Mutating a two-helix minibinder against a plasmid replication DNA-binding protein

The target was a plasmid replication DNA-binding protein from a Pseudomonadales bacterium, possibly just one domain of it: MQIAIKEVKEQWSISRSTIYKHIKNGKISRLDNGLFDVSEVIRVYGEPSKNTQIDIKETRIYDQEKNILLQKIAFLETQLSQAEKREEWLKGQVEKAQETIKLLEHKEQKTVTNKGLIRRLINSLK

The starting binder had 64 residues: NELIDFIKQQLEMLYIARAILAAEIASGSGSEEPREMYKEVDRNIKILEAILKELEEEERAASQ

Folding the sequences together gives this model.
């Protein structure tokens, strides 16, 4: 099991400056991820303060649940963004088609050259 | 003919849009908006296809 330095400080009532001193002199080792192995902390400092074993387990469960929820939020935000982009593209295609149809209906009512119609169509859809 | 080509290009995009909307409806999202948009896209396709047919007939007749 692994805990952060503030959990070592809180659960064993040891100042951060003391913990950093012990890391520096090799009394306790910090893992590559910046956390501490609870078994090592117990070996060096003994048992935590009253009720701390329950608190350590609850903190770990909370962190795991938080990380799962953060991953779900990130996934949902990505899905929402992709859906919004798709909707914008679909609306754009409908709008372009409606403009084309309106311009062609206007041509049917009047005699207009194809060159003039095409230029008006292109400019209206930009 | 530039106008015919332009209408064909728009129809190709509308066919893709209709397929996307059909897939969304089939997935059972329950949303009313994809069905409304599908109807609008399908209507525009039918109108543009009719116009394209008339333009192609005019072009064929003029070249004979």
């Amino acid at each position: 099991m692994q805990i952060a330095i503030k959990e070592v400080k809180e659960q064993w009532s040891i100042s951060r400056s003391t913990i950093y001193k012990h890391i520096k002199n090799g009394k306790i080792s910090r893992l590559d991820n910046g956390l501490f192995d609870v078994s090592e902390v117990i070996r060096v400092y003994g048992e935590p303060s009253k009720n701390t074993q329950i608190d350590i387990k609850e903190t770990r469960i909370y962190d795991q649940e938080k990380n799962i929820l953060l991953q779900k939020i990130a996934f949902l935000e990505t899905q929402l963004s992709q859906a919004e982009k798709r909707e914008e593209w679909l609306k754009g295609q409908v709008e372009k088609a409606q403009e084309t149809i309106k311009l062609l209906e206007h041509k049917e009512q009047k005699t207009v050259t194809n060159k003039g119609l095409i230029r008006r169509l292109i400019n209206s859809l930009k | 003919n530039e106008l015919i080509d332009f209408i064909k290009q728009q129809l190709e995009m509308l066919y893709i849009a209709r397929a996307i909307l059909a897939a969304e409806i089939a997935s059972g999202s329950g949303s009313e908006e994809p069905r409304e948009m599908y109807k609008e896209v399908d209507r525009n396709i039918k109108i543009l296809e009719a116009i394209l047919k008339e333009l192609e007939e005019e072009e064929r007749a003029a070249s004979q």

The site was largely helical, with hydrophobic target residues such as Trp89, Leu90, Ile101 and Leu104 set among polar ones such as Arg86, Gln98 and Thr100. Below, positions up to 64 are the binder's, and all higher numbers are the target's. Every structure and binding change was predicted by computation, and none was checked by measurement. Each mutant was built on the current lead, initially the starting binder.

In Glu12Ser + Met13Gly + Ile51Val, the original Glu12 had no steady contact, Met13 lay against the target's Trp89 and Gln93, and Ile51 met Leu104. Predicted binding was essentially preserved, so the lead stayed. Ser12 remained free, Gly13 only grazed the methionine's partners, and Val51 shifted to Ile118. Binder Ile20 picked up Trp89, perhaps offsetting the loss.

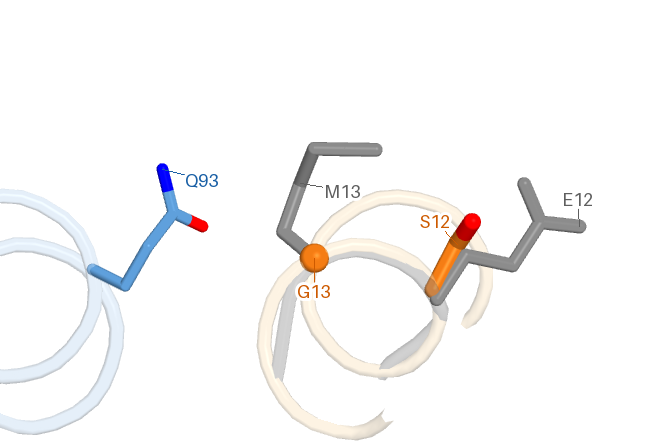
Met13Gly and Glu12Ser near target Gln93, with the old binder laid onto the new pose, old side chains gray, new ones orange and the target blue. Only one of the repeated predictions is pictured each time, with dashes for its possible hydrogen bonds; a bond that most other predictions lack is treated as absent in the text.

Phe6Lys + Met13Gly + Met37Leu removed the same methionine, along with a ring on target Leu121 and Leu125 and a methionine on Leu90 and Lys91. This mutant was expected to bind more avidly, and it became the current lead. The new residues made only faint contacts, but binder Ile20 gained Leu90, Lys46 reached Leu125, and Arg43 hydrogen-bonded to the Leu125 backbone. The benefit may have come from these indirect adjustments.

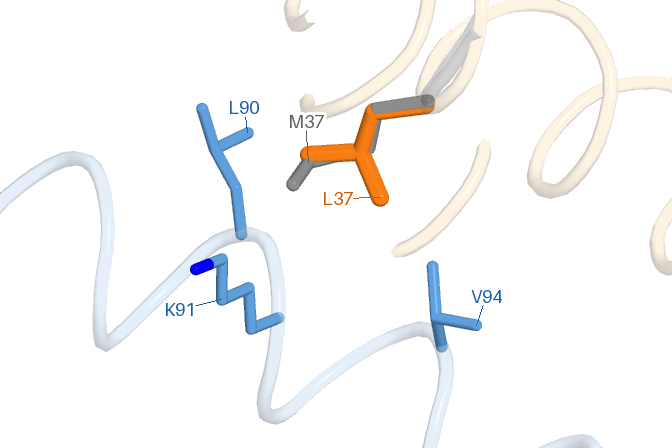
Met37Leu beside target Leu90, Lys91 and Val94, with the old binder laid onto the new pose.

Before Lys6Leu + Ala17Gly + Leu48His, Lys6 brushed target Thr100, Ala17 sat on Trp89, and Leu48 covered Ala97 and Ile101. Following these mutations, modelled binding was reduced. The binder sat differently, with His48 on Leu121, Leu6 skimming Leu103 and Leu104, and Gly17 hardly reaching Trp89. A polar histidine probably suited the leucine's nonpolar patch poorly.

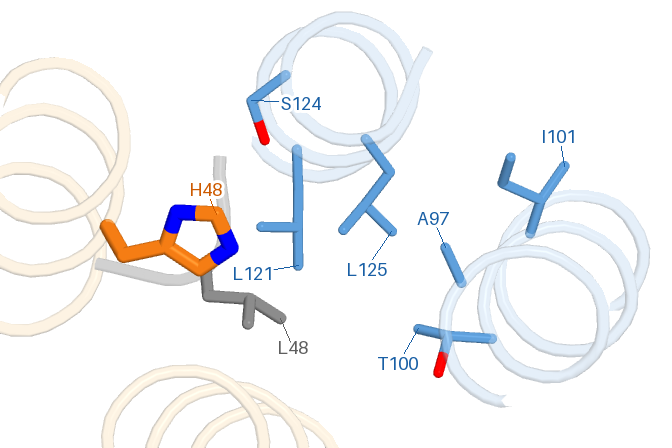
Leu48His with target Ala97, Ile101, Leu121 and their neighbors.

Leu3Phe + Ala17Pro + Leu48Val changed the residues resting on target Leu104, on Trp89, and on Ala97 and Ile101, respectively. With these in the binder, predicted binding went down sharply. No reliable placement emerged, so new contacts could not be read. Proline lacks the backbone hydrogen a helix needs and may have distorted the first helix.

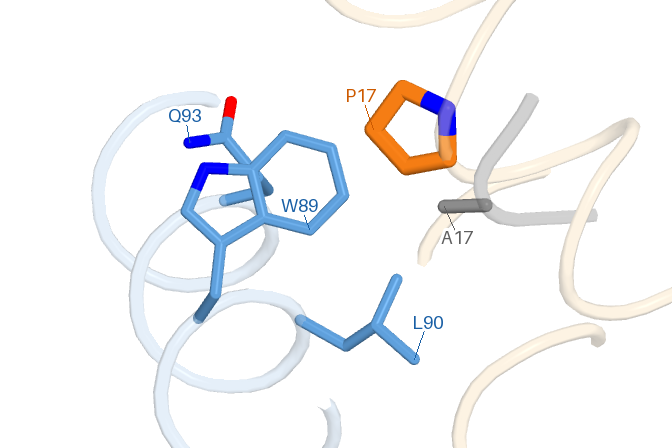
Ala17Pro near target Trp89, Leu90 and Gln93.

For Ala17Leu + Val41Leu + Ile47Val, Ala17 had faced target Trp89, Val41 had grazed Val94, and Ile47 had bridged Ile101, Ile122 and Leu125. Computed binding was severely impaired, and the docking was uncertain. Leucine may have crowded the tryptophan, while valine may have been too short to span the isoleucine's partners.

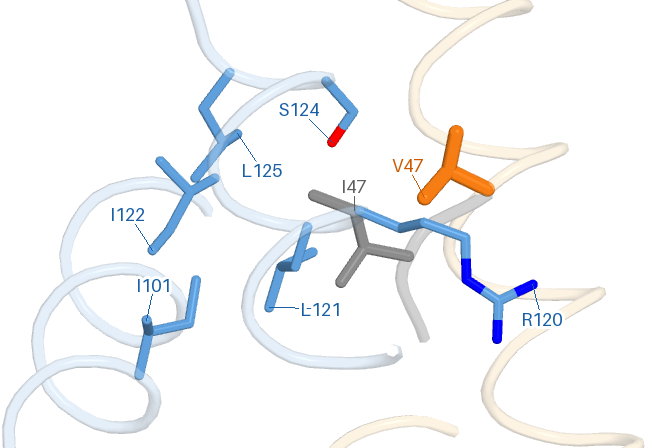
Ile47Val among target residues including Ile101, Ile122 and Leu125.

Leu3Ala + Gln10Lys + Glu58Asp altered a contact with target Leu104, a hydrogen bond to Thr100 and a glancing touch on Asn114. The mutant was predicted to bind far less avidly than the current lead, with no dependable pose. Alanine offers less hydrophobic surface, and lysine plausibly made a poor substitute for a neutral amide beside the threonine.

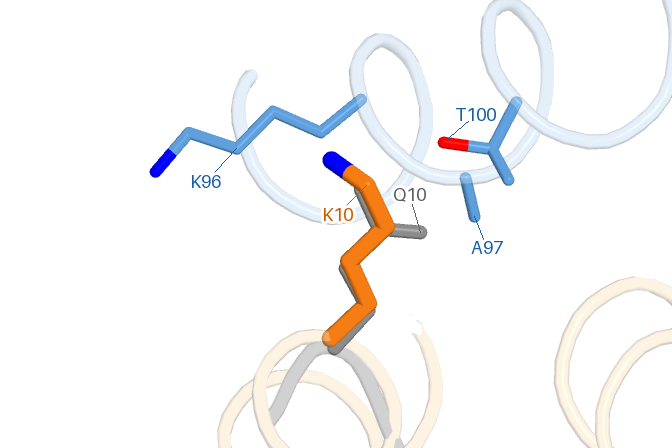
Gln10Lys laid onto the earlier pose, near target Lys96, Ala97 and Thr100.

Asn44Met + Ile47Tyr + Glu54Phe fell on the second helix, where Asn44 met target Ala97 and Ile101, Ile47 met Ile101, Ile122 and Leu125, and Glu54 met Leu117. Afterwards, predicted binding was greatly reduced and the complex was ill defined. Three bulkier side chains on one face may have held the helices apart.

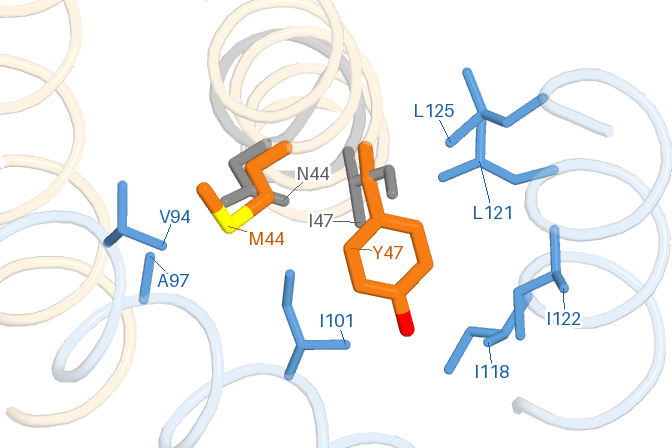
Ile47Tyr and Asn44Met with target residues including Ala97, Ile101, Ile122 and Leu125.

Ile7Phe + Leu14Tyr + Ala50Lys replaced an isoleucine just reaching target Leu104, a leucine on Gln93 and Ala97, and an alanine on Leu121. Expected binding went down steeply, and the binder could not be placed with confidence. Crowding was again plausible, as was the cost of putting a charge against a leucine.

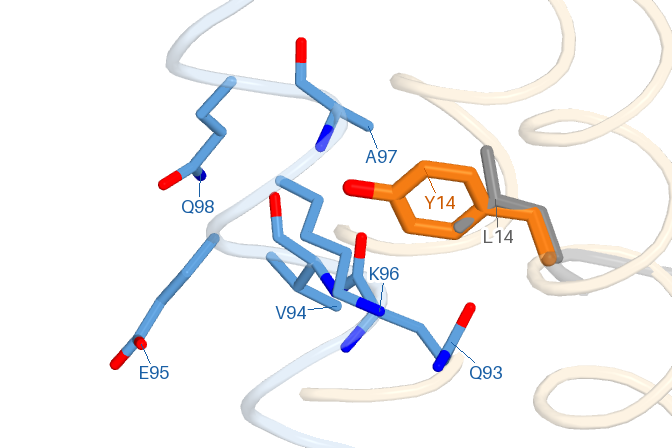
Leu14Tyr laid onto the earlier pose, along target Gln93 through Gln98.

In Ile20Thr + Leu48Asn + Ala50Ile, the old residues had leaned on target Arg86 and Leu90, on Ala97 and Ile101, and on Leu121. Predicted binding was badly impaired, leaving no trustworthy arrangement. Each helix had traded a hydrophobic contact residue for a polar one, which probably made burial less favorable.

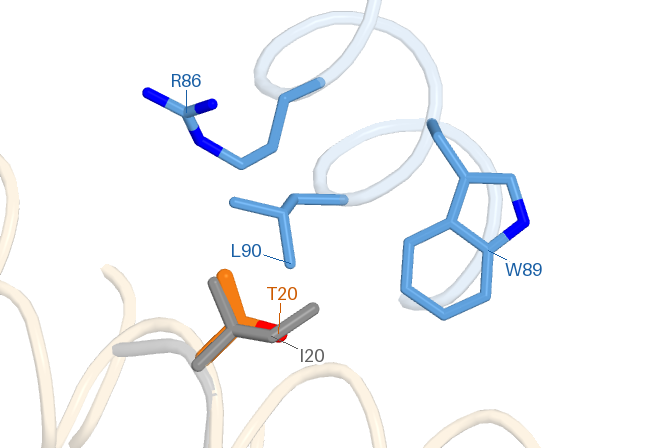
Ile20Thr laid onto the earlier pose, beside target Arg86, Trp89 and Leu90.

Gln10Val + Lys46Trp + Glu58Leu changed the hydrogen-bond partner of target Thr100, a lysine on Leu125 and a glutamate brushing Asn114. This mutant was expected to bind less avidly. Val10 settled on Lys96 and Ala97, Trp46 covered Leu121 and Leu125, and Leu58 stayed marginal. The hydrogen bonds to Thr100 and from binder Arg43 to the Leu125 backbone were gone, and the added packing apparently did not repay them.

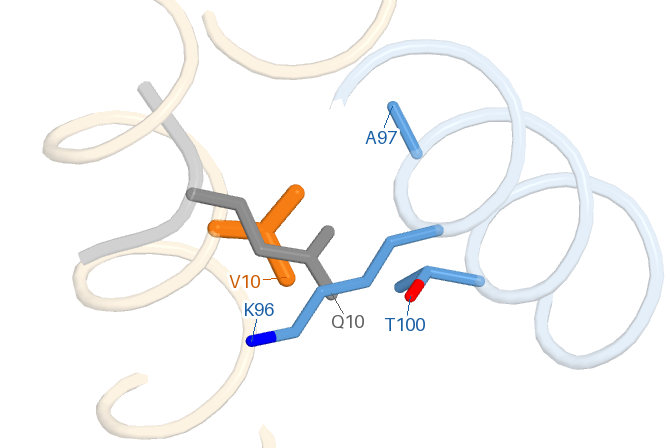
Gln10Val beside target Lys96, Ala97 and Thr100.

Before Glu40Asp + Ile47Phe + Glu58Ala, Glu40 lay on target Val94 and hydrogen-bonded to Gln98, Ile47 sat among Ile101, Ile122 and Leu125, and Glu58 grazed Asn114. Following the change, computed binding was much reduced, with no clear binding mode. Aspartate may have fallen short of Gln98, and phenylalanine, like tyrosine earlier, may have overfilled the space at position 47.

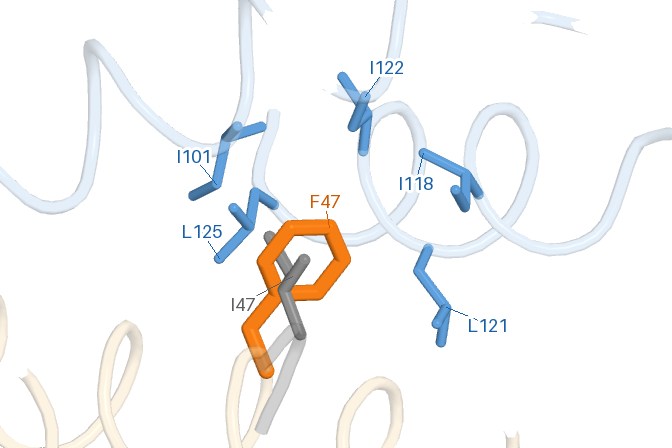
Ile47Phe among target Ile101, Ile118, Leu121, Ile122 and Leu125.

Gln10Asn + Leu37Met + Ile51Val shortened the amide bonded to target Thr100, restored methionine where leucine only skimmed Leu90, Lys91 and Val94, and trimmed an isoleucine on Leu104 and Ile118. Predicted binding went up, making this the current lead. Asn10 kept the hydrogen bond, Met37 regained Leu90 and Lys91, and Val51 added Ile122. Elsewhere, binder Ile7 gained Leu104, Ile20 gained Trp89 and Ile47 gained Lys126, although Arg43 and Lys46 let go of Leu125. The helices may have nested more closely, but no single mutation could be credited.

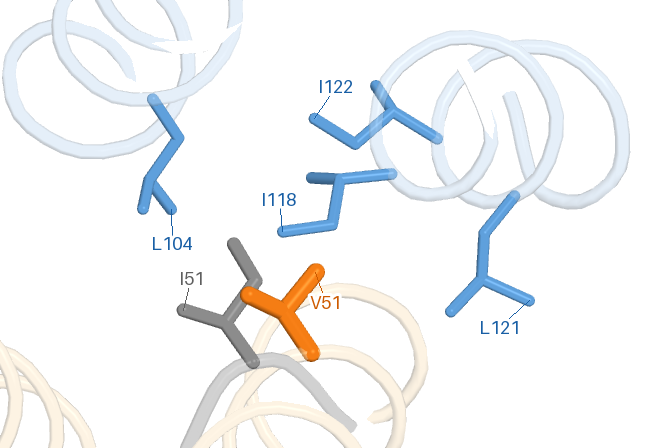
Ile51Val among target Leu104, Ile118, Leu121 and Ile122.

In Leu3Glu + Ile16Gly + Ala26Ser, Leu3 had rested on target Leu104 and Ile16 on Trp89, while Ala26 had no regular partner. Modelled binding was impaired. Glu3 formed a salt bridge with Lys107, Gly16 scarcely reached Trp89, and Ser26 stayed free. Binder Val51 also lost Leu104 and Ile122, so the new charge pair seemingly counted for less than the lost packing. Glycine may also have loosened the helix.

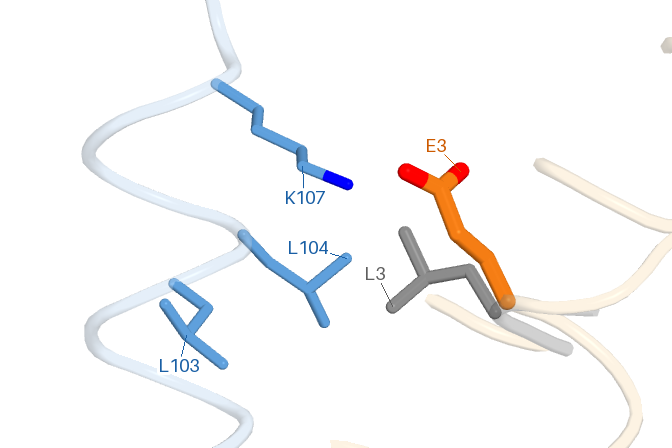
Leu3Glu near target Leu103, Leu104 and Lys107.

Ile20Val + Leu48Val + Glu54Met affected an isoleucine spanning target Arg86, Trp89 and Leu90, a leucine on Ala97 and Ile101, and a glutamate grazing Leu117 and Leu121. The mutant was predicted to bind much less avidly, and its position was unresolved. The two shorter valines may have left gaps in the interface.

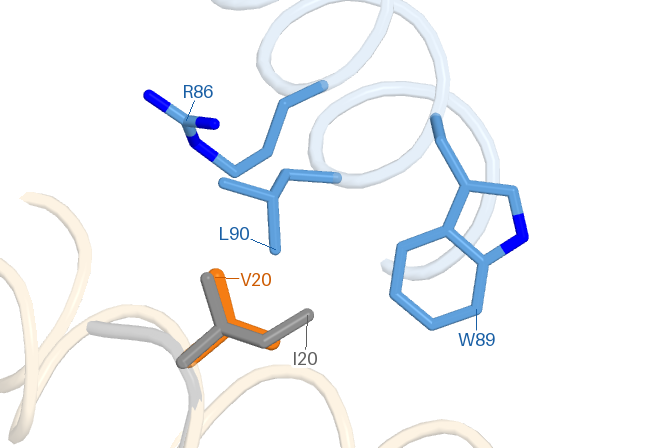
Ile20Val laid onto the earlier pose, beside target Arg86, Trp89 and Leu90.

Ile16Arg + Leu48Val + Glu54Ile changed that same leucine and glutamate, plus the isoleucine at 16 on target Trp89. Following this, predicted binding was heavily reduced, without a credible pose. Leu48Val was a reasonable suspect, since valine has less reach and favors helices less than leucine, but it was never made alone.

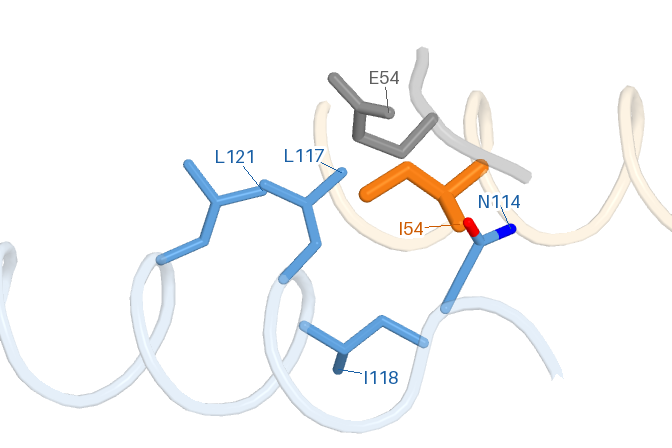
Glu54Ile near target Asn114, Leu117, Ile118 and Leu121.

Before Ile16Gln + Glu24Gln + Glu54Val, Ile16 lay on target Trp89, Glu24 formed a salt bridge with Arg86, and Glu54 brushed Leu117 and Leu121. With these mutations, computed binding went up, and the mutant became the current lead. Val54 packed against Ile118, whereas Gln16 only grazed Trp89 and Gln24 only grazed Arg86 and Leu90. A small nonpolar residue plausibly suited the hydrophobic patch better than glutamate. The contacts did not explain why the two losses were tolerated.

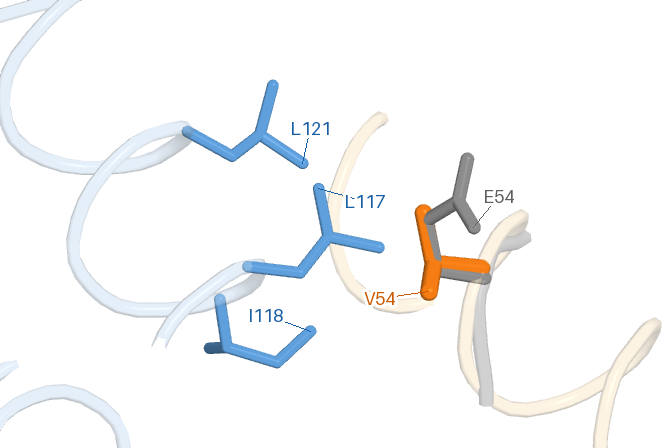
Glu54Val beside target Leu117, Ile118 and Leu121.

Leu3Glu + Met37Val + Glu58Leu replaced the residues then resting on target Leu104, Leu90 and Val112, respectively. Expected binding was strongly impaired, and no convincing complex formed in the model. Glutamate was probably a poor match for Leu104, and valine may not have reached Leu90.

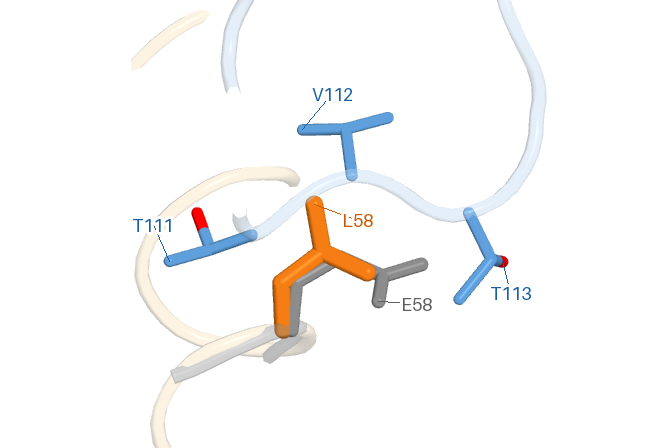
Glu58Leu laid onto the earlier pose, near target Thr111, Val112 and Thr113.

For Leu14His + Gln24Met + Ala50Met, Leu14 had covered target Gln93 and Ala97, Gln24 had skimmed Arg86 and Leu90, and Ala50 had met Leu121. This mutant was expected to bind far less avidly, and its orientation was uncertain. As with earlier substitutions, a ring at 14 or extra bulk at 50 may have fitted poorly.

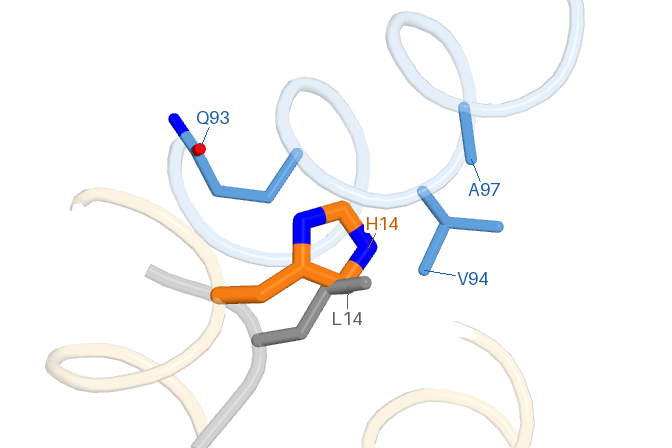
Leu14His beside target Gln93, Val94 and Ala97.

In Ala17Gly + Leu55Gln + Glu58Lys, Ala17 had sat on target Trp89, Leu55 had lightly touched Leu104, Gln109, Val112 and Ile118, and Glu58 had rested on Val112. Predicted binding was greatly reduced. Gly17 only grazed Trp89 and Leu90, Gln55 had no steady partner, and Lys58 just reached Asn114. Despite some new packing by Leu48 and Val54, binder Ile20 lost Arg86 and Leu90, and Met37 lost Leu90, suggesting that this end of the interface had loosened.

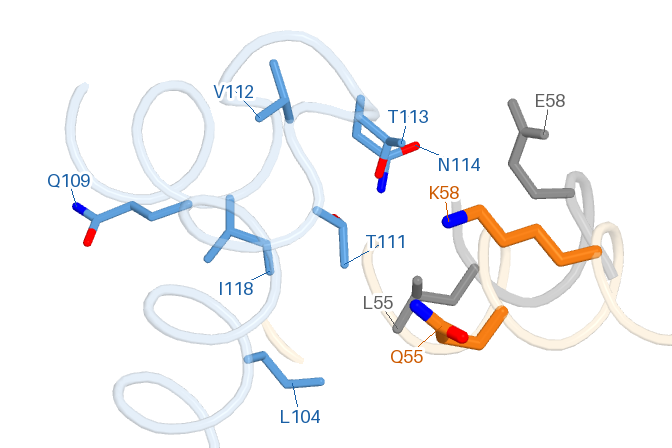
Glu58Lys and Leu55Gln near target residues including Gln109, Val112, Asn114 and Ile118.

The best design overall was the lead produced by Ile16Gln + Glu24Gln + Glu54Val: NELIDKIKQNLEGLYQARAILAAQIASGSGSEEPREMYKEVDRNIKILEAVLKVLEEEERAASQ

It carried Phe6Lys + Gln10Asn + Met13Gly + Ile16Gln + Glu24Gln + Ile51Val + Glu54Val, position 37 having returned to methionine. It was predicted to bind far better than the starting binder, with a confidently modelled interface.

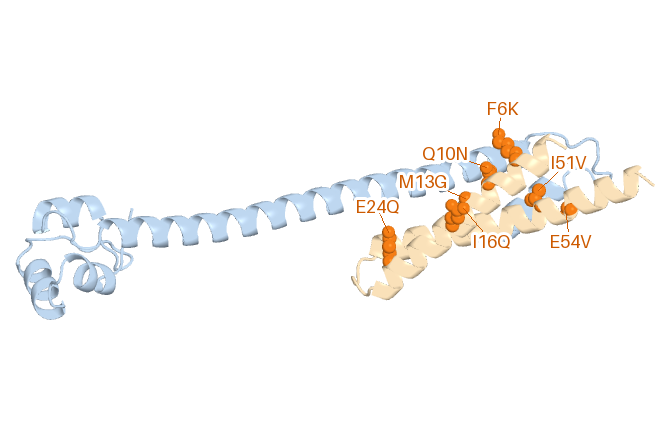
The final complex, with the target pale blue, the binder pale orange and side chains differing from the start as orange spheres.

Because mutations came in threes, the preferences at single positions remained inferences. The predictions favored a closely fitted, mostly aliphatic face. On the first helix, that meant Leu3 and Ile7 against target Leu104, Leu14 against Gln93 and Ala97, a small Ala17 against Trp89, and Ile20 and Leu21 around Leu90. On the second, it meant Met37 reaching Leu90, Ile47 and Leu48 on Ile101, and compact Ala50, Val51 and Val54 along the patch formed by Ile118, Leu121 and Ile122. The favored polar contacts were a neutral amide at 10 for Thr100 and Glu40 for Gln98, while the salt bridge to Arg86 and large hydrophobic residues at 6, 13 and 16 appeared dispensable. The predictions disfavored combinations containing glycine, proline or leucine at 17, rings at 14 or 47, larger residues at 50, or shorter or more polar replacements at 3, 20, 47 and 48.